# Mutations in a nanobody designed against 6-pyruvoyltetrahydropterin synthase

Target, 6-pyruvoyltetrahydropterin synthase from Cyanidiaceae: MVCYKKPVVELSRVETFSACHCLRVGELTLEENTKLFGKCARRHGHNYVLEVTVRGPLDAQTGMVLDMRLLKDTIEEHVLQRLDHSSIDEELEEFSGSAASETTGRAPATTENLAVAIWERLRPHLGVYLYRVRLWETDKNAVTFYGDYESDAHSGCVGQEHGLNSPVVNRATH

Starting nanobody, numbered sequentially rather than by an antibody scheme: EVQLVESGGGVVQPGGSLRLSCVASRIDVRYRIMAWYRQTPGNQRDWLATISEDGDLYYADSVKGRFTVSRDNAKNTVYLQMNSLRPEDTALYYCRDLRFSYWGQGTLVTVSS

All structures and mutational effects were inferred by computation, not measured.

## p.Arg99Met

The p.Arg99Met mutant was predicted to perform far worse than the starting nanobody, the initial template. In CDR3, Arg99 had hydrogen-bonded to target Tyr129 and the backbone of Pro57 and Val65, lain against Leu66 and Tyr129, and paired backbones with Asp67. The mutant could not be placed reliably, suggesting that this template depended on side-chain hydrogen bonds that methionine cannot donate.

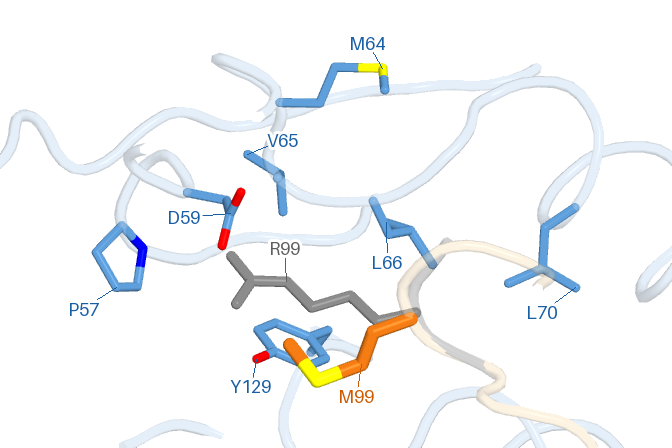
The p.Arg99Met mutant overlaid on the template's pose, with the old side chain gray, the new one orange and target residues, including Pro57, Val65 and Tyr129, blue. Dashes in these pictures mark polar contacts in a single prediction; the description keeps to bonds found in a majority of the models.

## p.Arg99Asn

Under p.Arg99Asn, predicted affinity fell sharply, and no dependable binding mode emerged. Asparagine can donate hydrogen bonds but was probably too short to reach the target backbone at Pro57 and Val65.

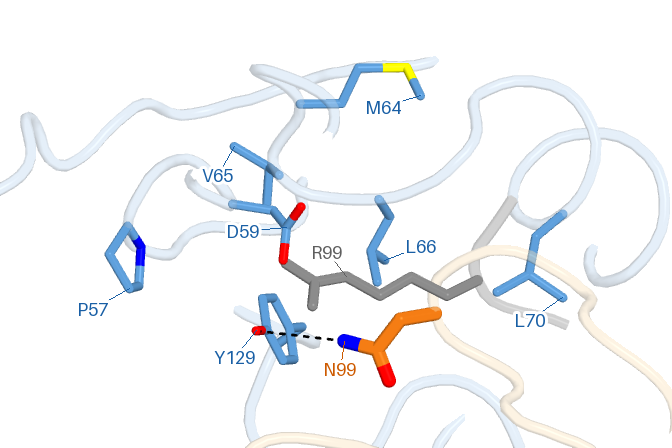
Mutation p.Arg99Asn with target Pro57, Val65 and Leu66.

## p.Leu98Phe

Modelled binding after p.Leu98Phe was much weaker. CDR3 Leu98 had rested against His125 in a target helix, whereas the mutant's placement was uncertain. The larger, rigid ring may have fitted poorly there.

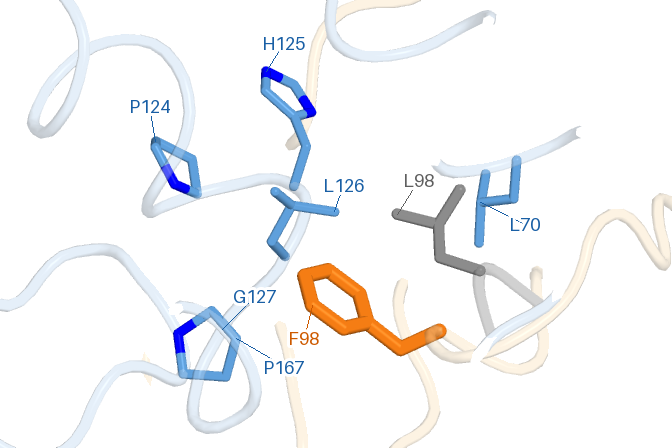
Mutation p.Leu98Phe with target Leu70, His125 and Leu126.

## p.Asp54Thr/p.Arg99Met

Mutant p.Asp54Thr/p.Arg99Met showed a loss in computed affinity. It removed the Arg99 side-chain hydrogen bonds and altered CDR2 Asp54, which had only grazed target Val128. The loss was milder than with p.Arg99Met alone, but no trustworthy structure explained why.

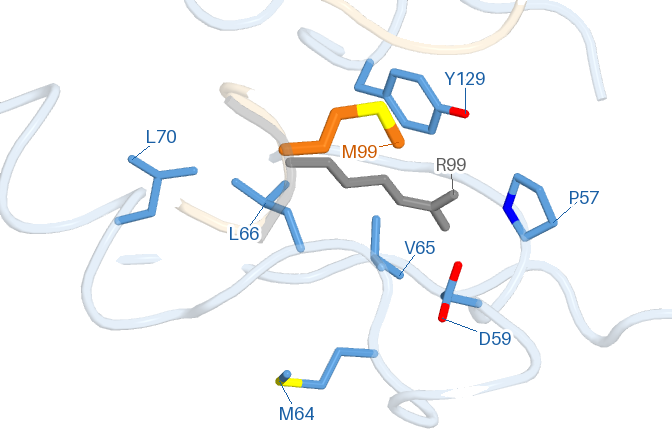
The p.Arg99Met site with target Pro57, Val65 and Tyr129.

## p.Arg99Gly

With p.Arg99Gly, predicted binding deteriorated severely, leaving the complex ill-defined. Glycine offered no side chain to cover target Leu66 and Tyr129, and its flexibility may also have loosened CDR3.

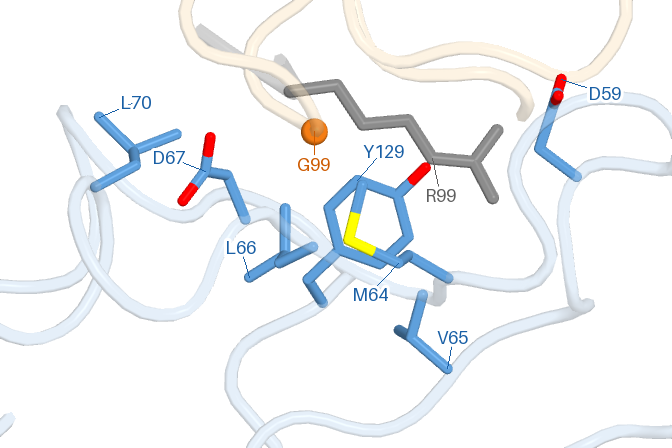
Mutation p.Arg99Gly with target Leu66, Asp67 and Tyr129.

## p.Arg99Thr/p.Tyr102Leu

The p.Arg99Thr/p.Tyr102Leu mutant fared far worse than the template in the prediction and found no clear orientation. CDR3 Tyr102 had merely brushed target Thr62, so shortening the well-connected Arg99 was the likelier cause, although the mutations were not separated.

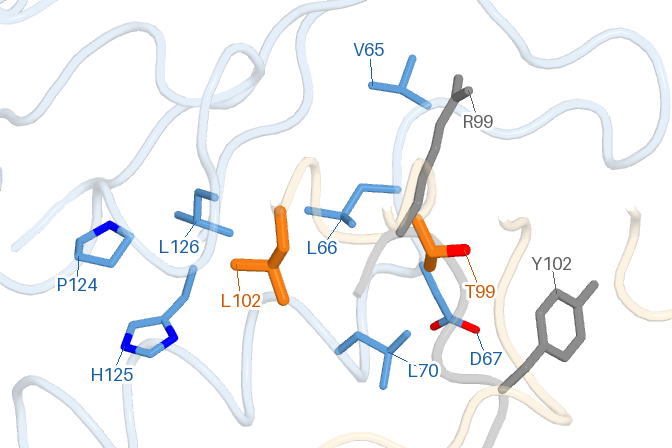
Mutations p.Arg99Thr/p.Tyr102Leu with target Val65, Leu66 and Asp67.

## p.Tyr58Arg/p.Leu98Trp

Under p.Tyr58Arg/p.Leu98Trp, expected affinity dropped steeply. CDR2 Tyr58 had hydrogen-bonded to target Arg123 and lain against it and Pro124, while binder Leu98 met target His125. The new contacts were uncertain, but repulsion between arginines or crowding by tryptophan could have contributed.

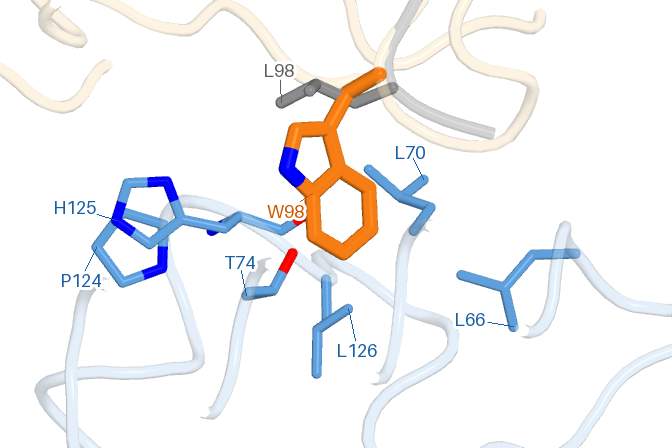
The p.Leu98Trp site, overlaid on the template's pose, with target Leu70, Thr74 and His125.

## p.Phe100His

Predicted binding after p.Phe100His was far weaker, with no credible arrangement of the complex. CDR3 Phe100 had nestled among target Asp59, Thr62, Met64 and Leu66. A smaller, more polar ring probably suited the hydrophobic methionine and leucine less well.

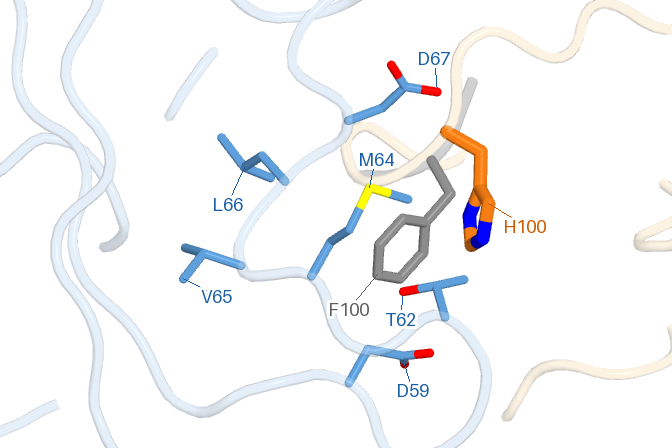
Mutation p.Phe100His with target Thr62, Met64 and Leu66.

## p.Asp56Asn/p.Arg96Tyr

Mutant p.Asp56Asn/p.Arg96Tyr suffered a large loss in predicted affinity and could not be positioned with confidence. Two charges were removed, but CDR2 Asp56 and CDR3 Arg96 had only skimmed target Arg123 and Leu70, respectively. Those contacts did not explain the result.

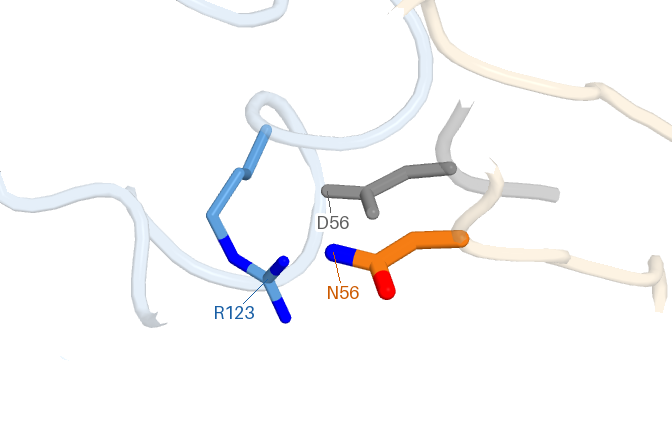
The p.Asp56Asn site with target Arg123.

## p.Asp54Ile

With p.Asp54Ile, modelled binding held about steady. Isoleucine turned a marginal contact with target Val128 into hydrophobic packing, but without evident benefit, so the starting nanobody remained the template.

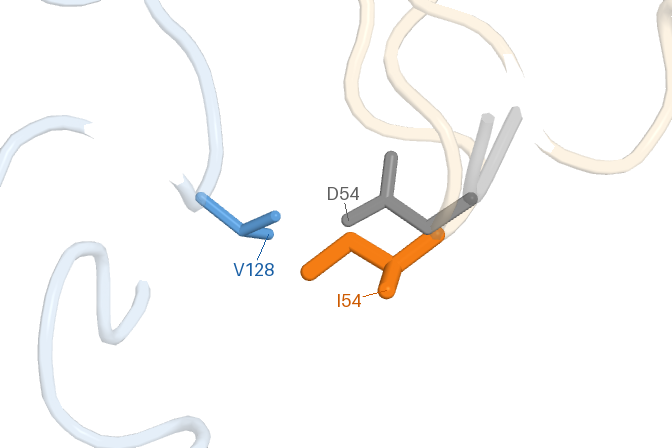
Mutation p.Asp54Ile with target Val128.

## p.Tyr31Asn/p.Ile33Leu

The p.Tyr31Asn/p.Ile33Leu mutant was predicted to outperform the template and replaced it. In CDR1, Ile33 had contacted target Leu126 and Tyr129, whereas Leu33 contacted target Leu126 and Gly127. Binder residue 31 made no consistent contact in either form. Leucine's different branching may have fitted better, but neither mutation was tested alone.

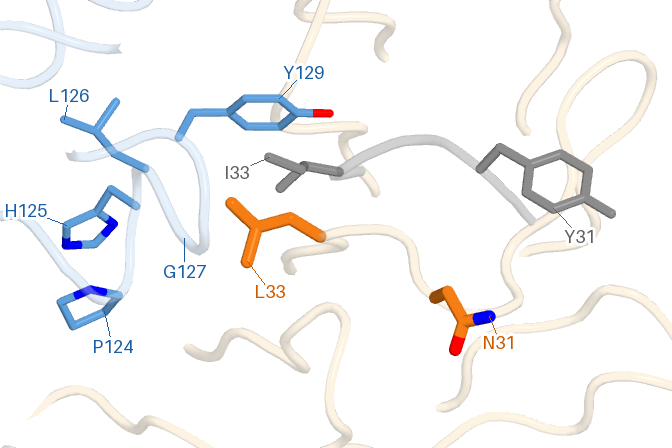
Mutations p.Tyr31Asn/p.Ile33Leu with target Leu126, Gly127 and Tyr129.

## p.Glu53Pro

Under p.Glu53Pro, predicted affinity rose, and the mutant became the template. CDR2 Glu53 had leaned on target Val128, while proline covered both Val128 and Tyr129. Elsewhere in the binder, Asn31 gained a backbone hydrogen bond to target Tyr129, Leu33 settled against the same tyrosine, and Arg32 formed a salt bridge with target Asp59. The rigid, nonpolar ring plausibly suited this hydrophobic patch and helped seat CDR1.

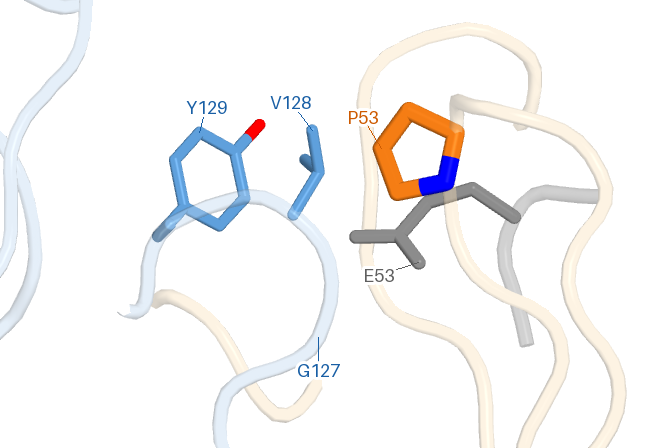
Mutation p.Glu53Pro with target Gly127, Val128 and Tyr129.

## p.Arg99Tyr

Computed binding after p.Arg99Tyr was much weaker than for the updated template. Binder Arg99 had still hydrogen-bonded to the target backbone at Pro57 and Val65 and lain against Leu66 and Tyr129. The mutant had no well-defined placement, perhaps because a stiff ring could not follow arginine's flexible path.

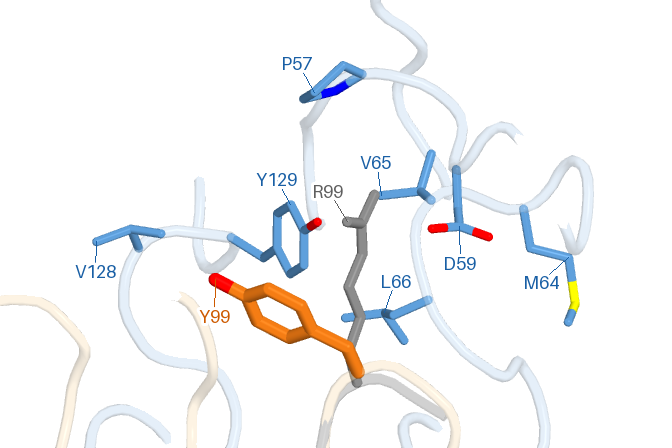
Mutation p.Arg99Tyr with target Val65, Leu66 and Tyr129.

## p.Tyr58His/p.Leu98Gly

Mutant p.Tyr58His/p.Leu98Gly showed a heavy loss in expected affinity, and its orientation was unresolved. Binder Tyr58 had covered target Arg123 and Pro124, and binder Leu98 had met target His125. Shrinking both side chains probably stripped packing from this helix, though their shares were unknown.

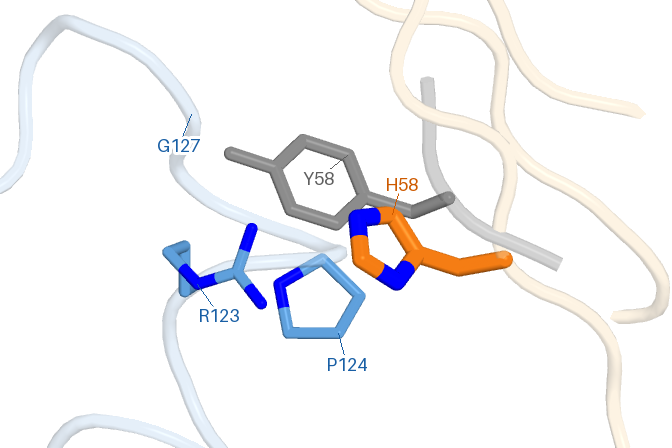
The p.Tyr58His site with target Arg123 and Pro124.

## p.Leu98Arg/p.Phe100Ser

With p.Leu98Arg/p.Phe100Ser, predicted binding deteriorated greatly. Binder Arg98 traded leucine's packing against target His125 for contact with Leu70 and hydrogen bonds to Thr74 and the His125 backbone. Binder Ser100 only grazed target Leu70, whereas phenylalanine had engaged Asp59, Thr62 and Met64 through Asp67. The new polar bonds apparently could not offset the lost packing.

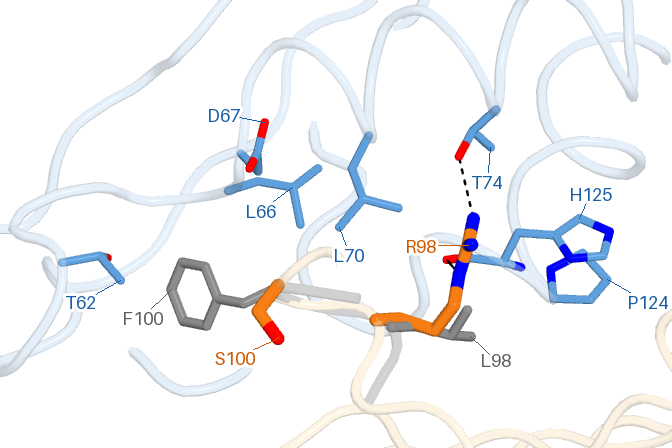
Mutations p.Leu98Arg/p.Phe100Ser with target Leu66, Leu70, Thr74 and His125.

## p.Ser52Leu/p.Pro53Ile

The p.Ser52Leu/p.Pro53Ile mutant was computed to perform far worse than the template and gave no reliable complex. CDR2 Ser52 had hydrogen-bonded to the backbone of target Val128, while binder Pro53 covered target Val128 and Tyr129. Losing the hydroxyl, releasing the proline constraint or adding bulk could each have disturbed this fit.

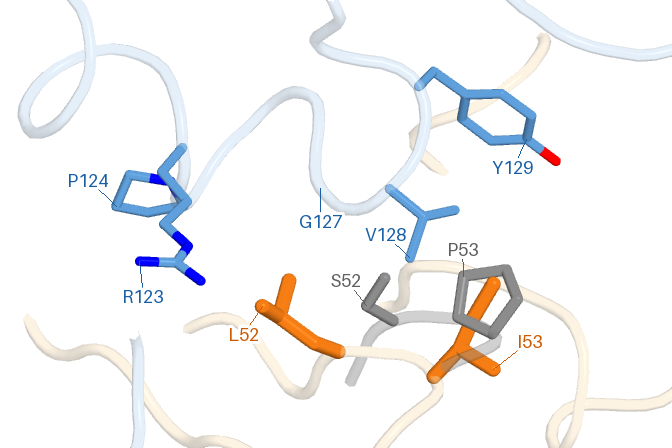
Mutations p.Ser52Leu/p.Pro53Ile with target Gly127, Val128 and Tyr129.

## p.Arg99Met with p.Tyr31Asn/p.Ile33Leu/p.Glu53Pro in place

Predicted binding after p.Arg99Met was stronger on this template, and the mutation was kept. Methionine lost the hydrogen bonds to target Pro57 and Val65 but preserved the packing against Leu66 and Tyr129 and the backbone pairing with Asp67. Binder Arg26 gained a backbone hydrogen bond to target Gln61, and binder Ser101 came to rest against target Leu70.

The same mutation had been very damaging in the starting nanobody. The intervening CDR1 and CDR2 changes may have anchored the binder enough to make arginine's hydrogen bonds dispensable, favoring a flexible, uncharged side chain that is easier to bury.

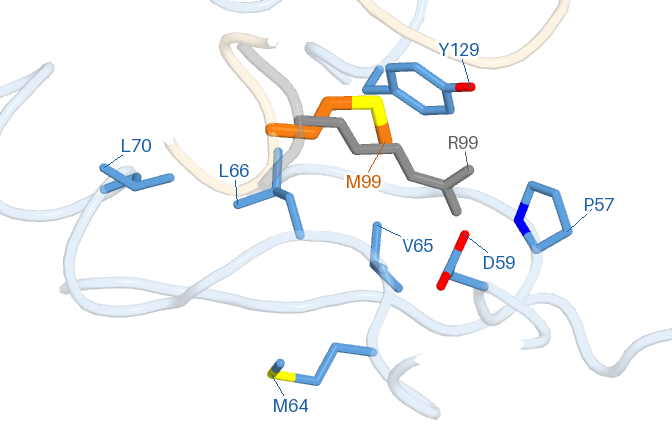
Mutation p.Arg99Met with target Leu66, Leu70 and Tyr129.

## Final design and target preferences

The best design, p.Tyr31Asn/p.Ile33Leu/p.Glu53Pro/p.Arg99Met, had a confidently modelled interface and was predicted to bind far better than the starting nanobody.

Final sequence: EVQLVESGGGVVQPGGSLRLSCVASRIDVRNRLMAWYRQTPGNQRDWLATISPDGDLYYADSVKGRFTVSRDNAKNTVYLQMNSLRPEDTALYYCRDLMFSYWGQGTLVTVSS

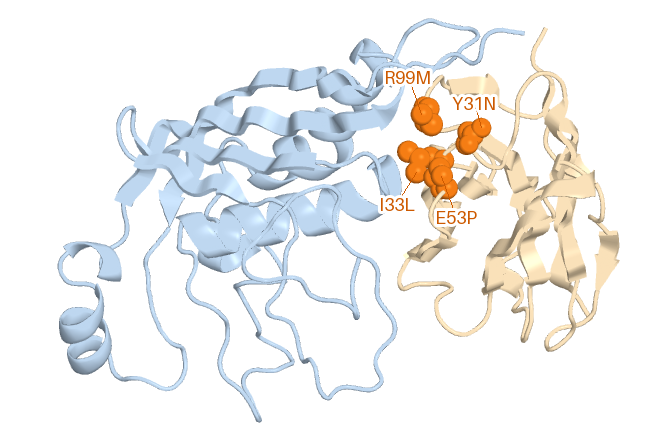
The final complex, with the target pale blue, the binder pale orange and side chains that differ from the start as orange spheres.

The predictions favored hydrophobic packing supported by backbone hydrogen bonds. At the target loop around Leu66, they preferred a nonpolar aromatic ring at binder position 100 and a long, flexible side chain at 99: arginine initially, and methionine once CDR1 and CDR2 had changed. Along target helix residues Arg123 to His125, they favored keeping the binder's aromatic Tyr58 and medium-sized Leu98, beside Trp47 and Thr50, which made contact but were never varied. Around target Leu126 to Tyr129, they favored the binder's Asn31 and Leu33 pair and a compact Pro53, with Ser52 retained as a small hydrogen-bonding residue.

The predictions disfavored short or aromatic residues at binder position 99, polar replacements at 100 and aromatic bulk at 98. Paired mutations that replaced both Tyr58 and Leu98, enlarged residues 52 and 53, or neutralized Asp56 and Arg96 also fared badly. A mutation rejected on one template could nevertheless be worth retesting after other loops had changed.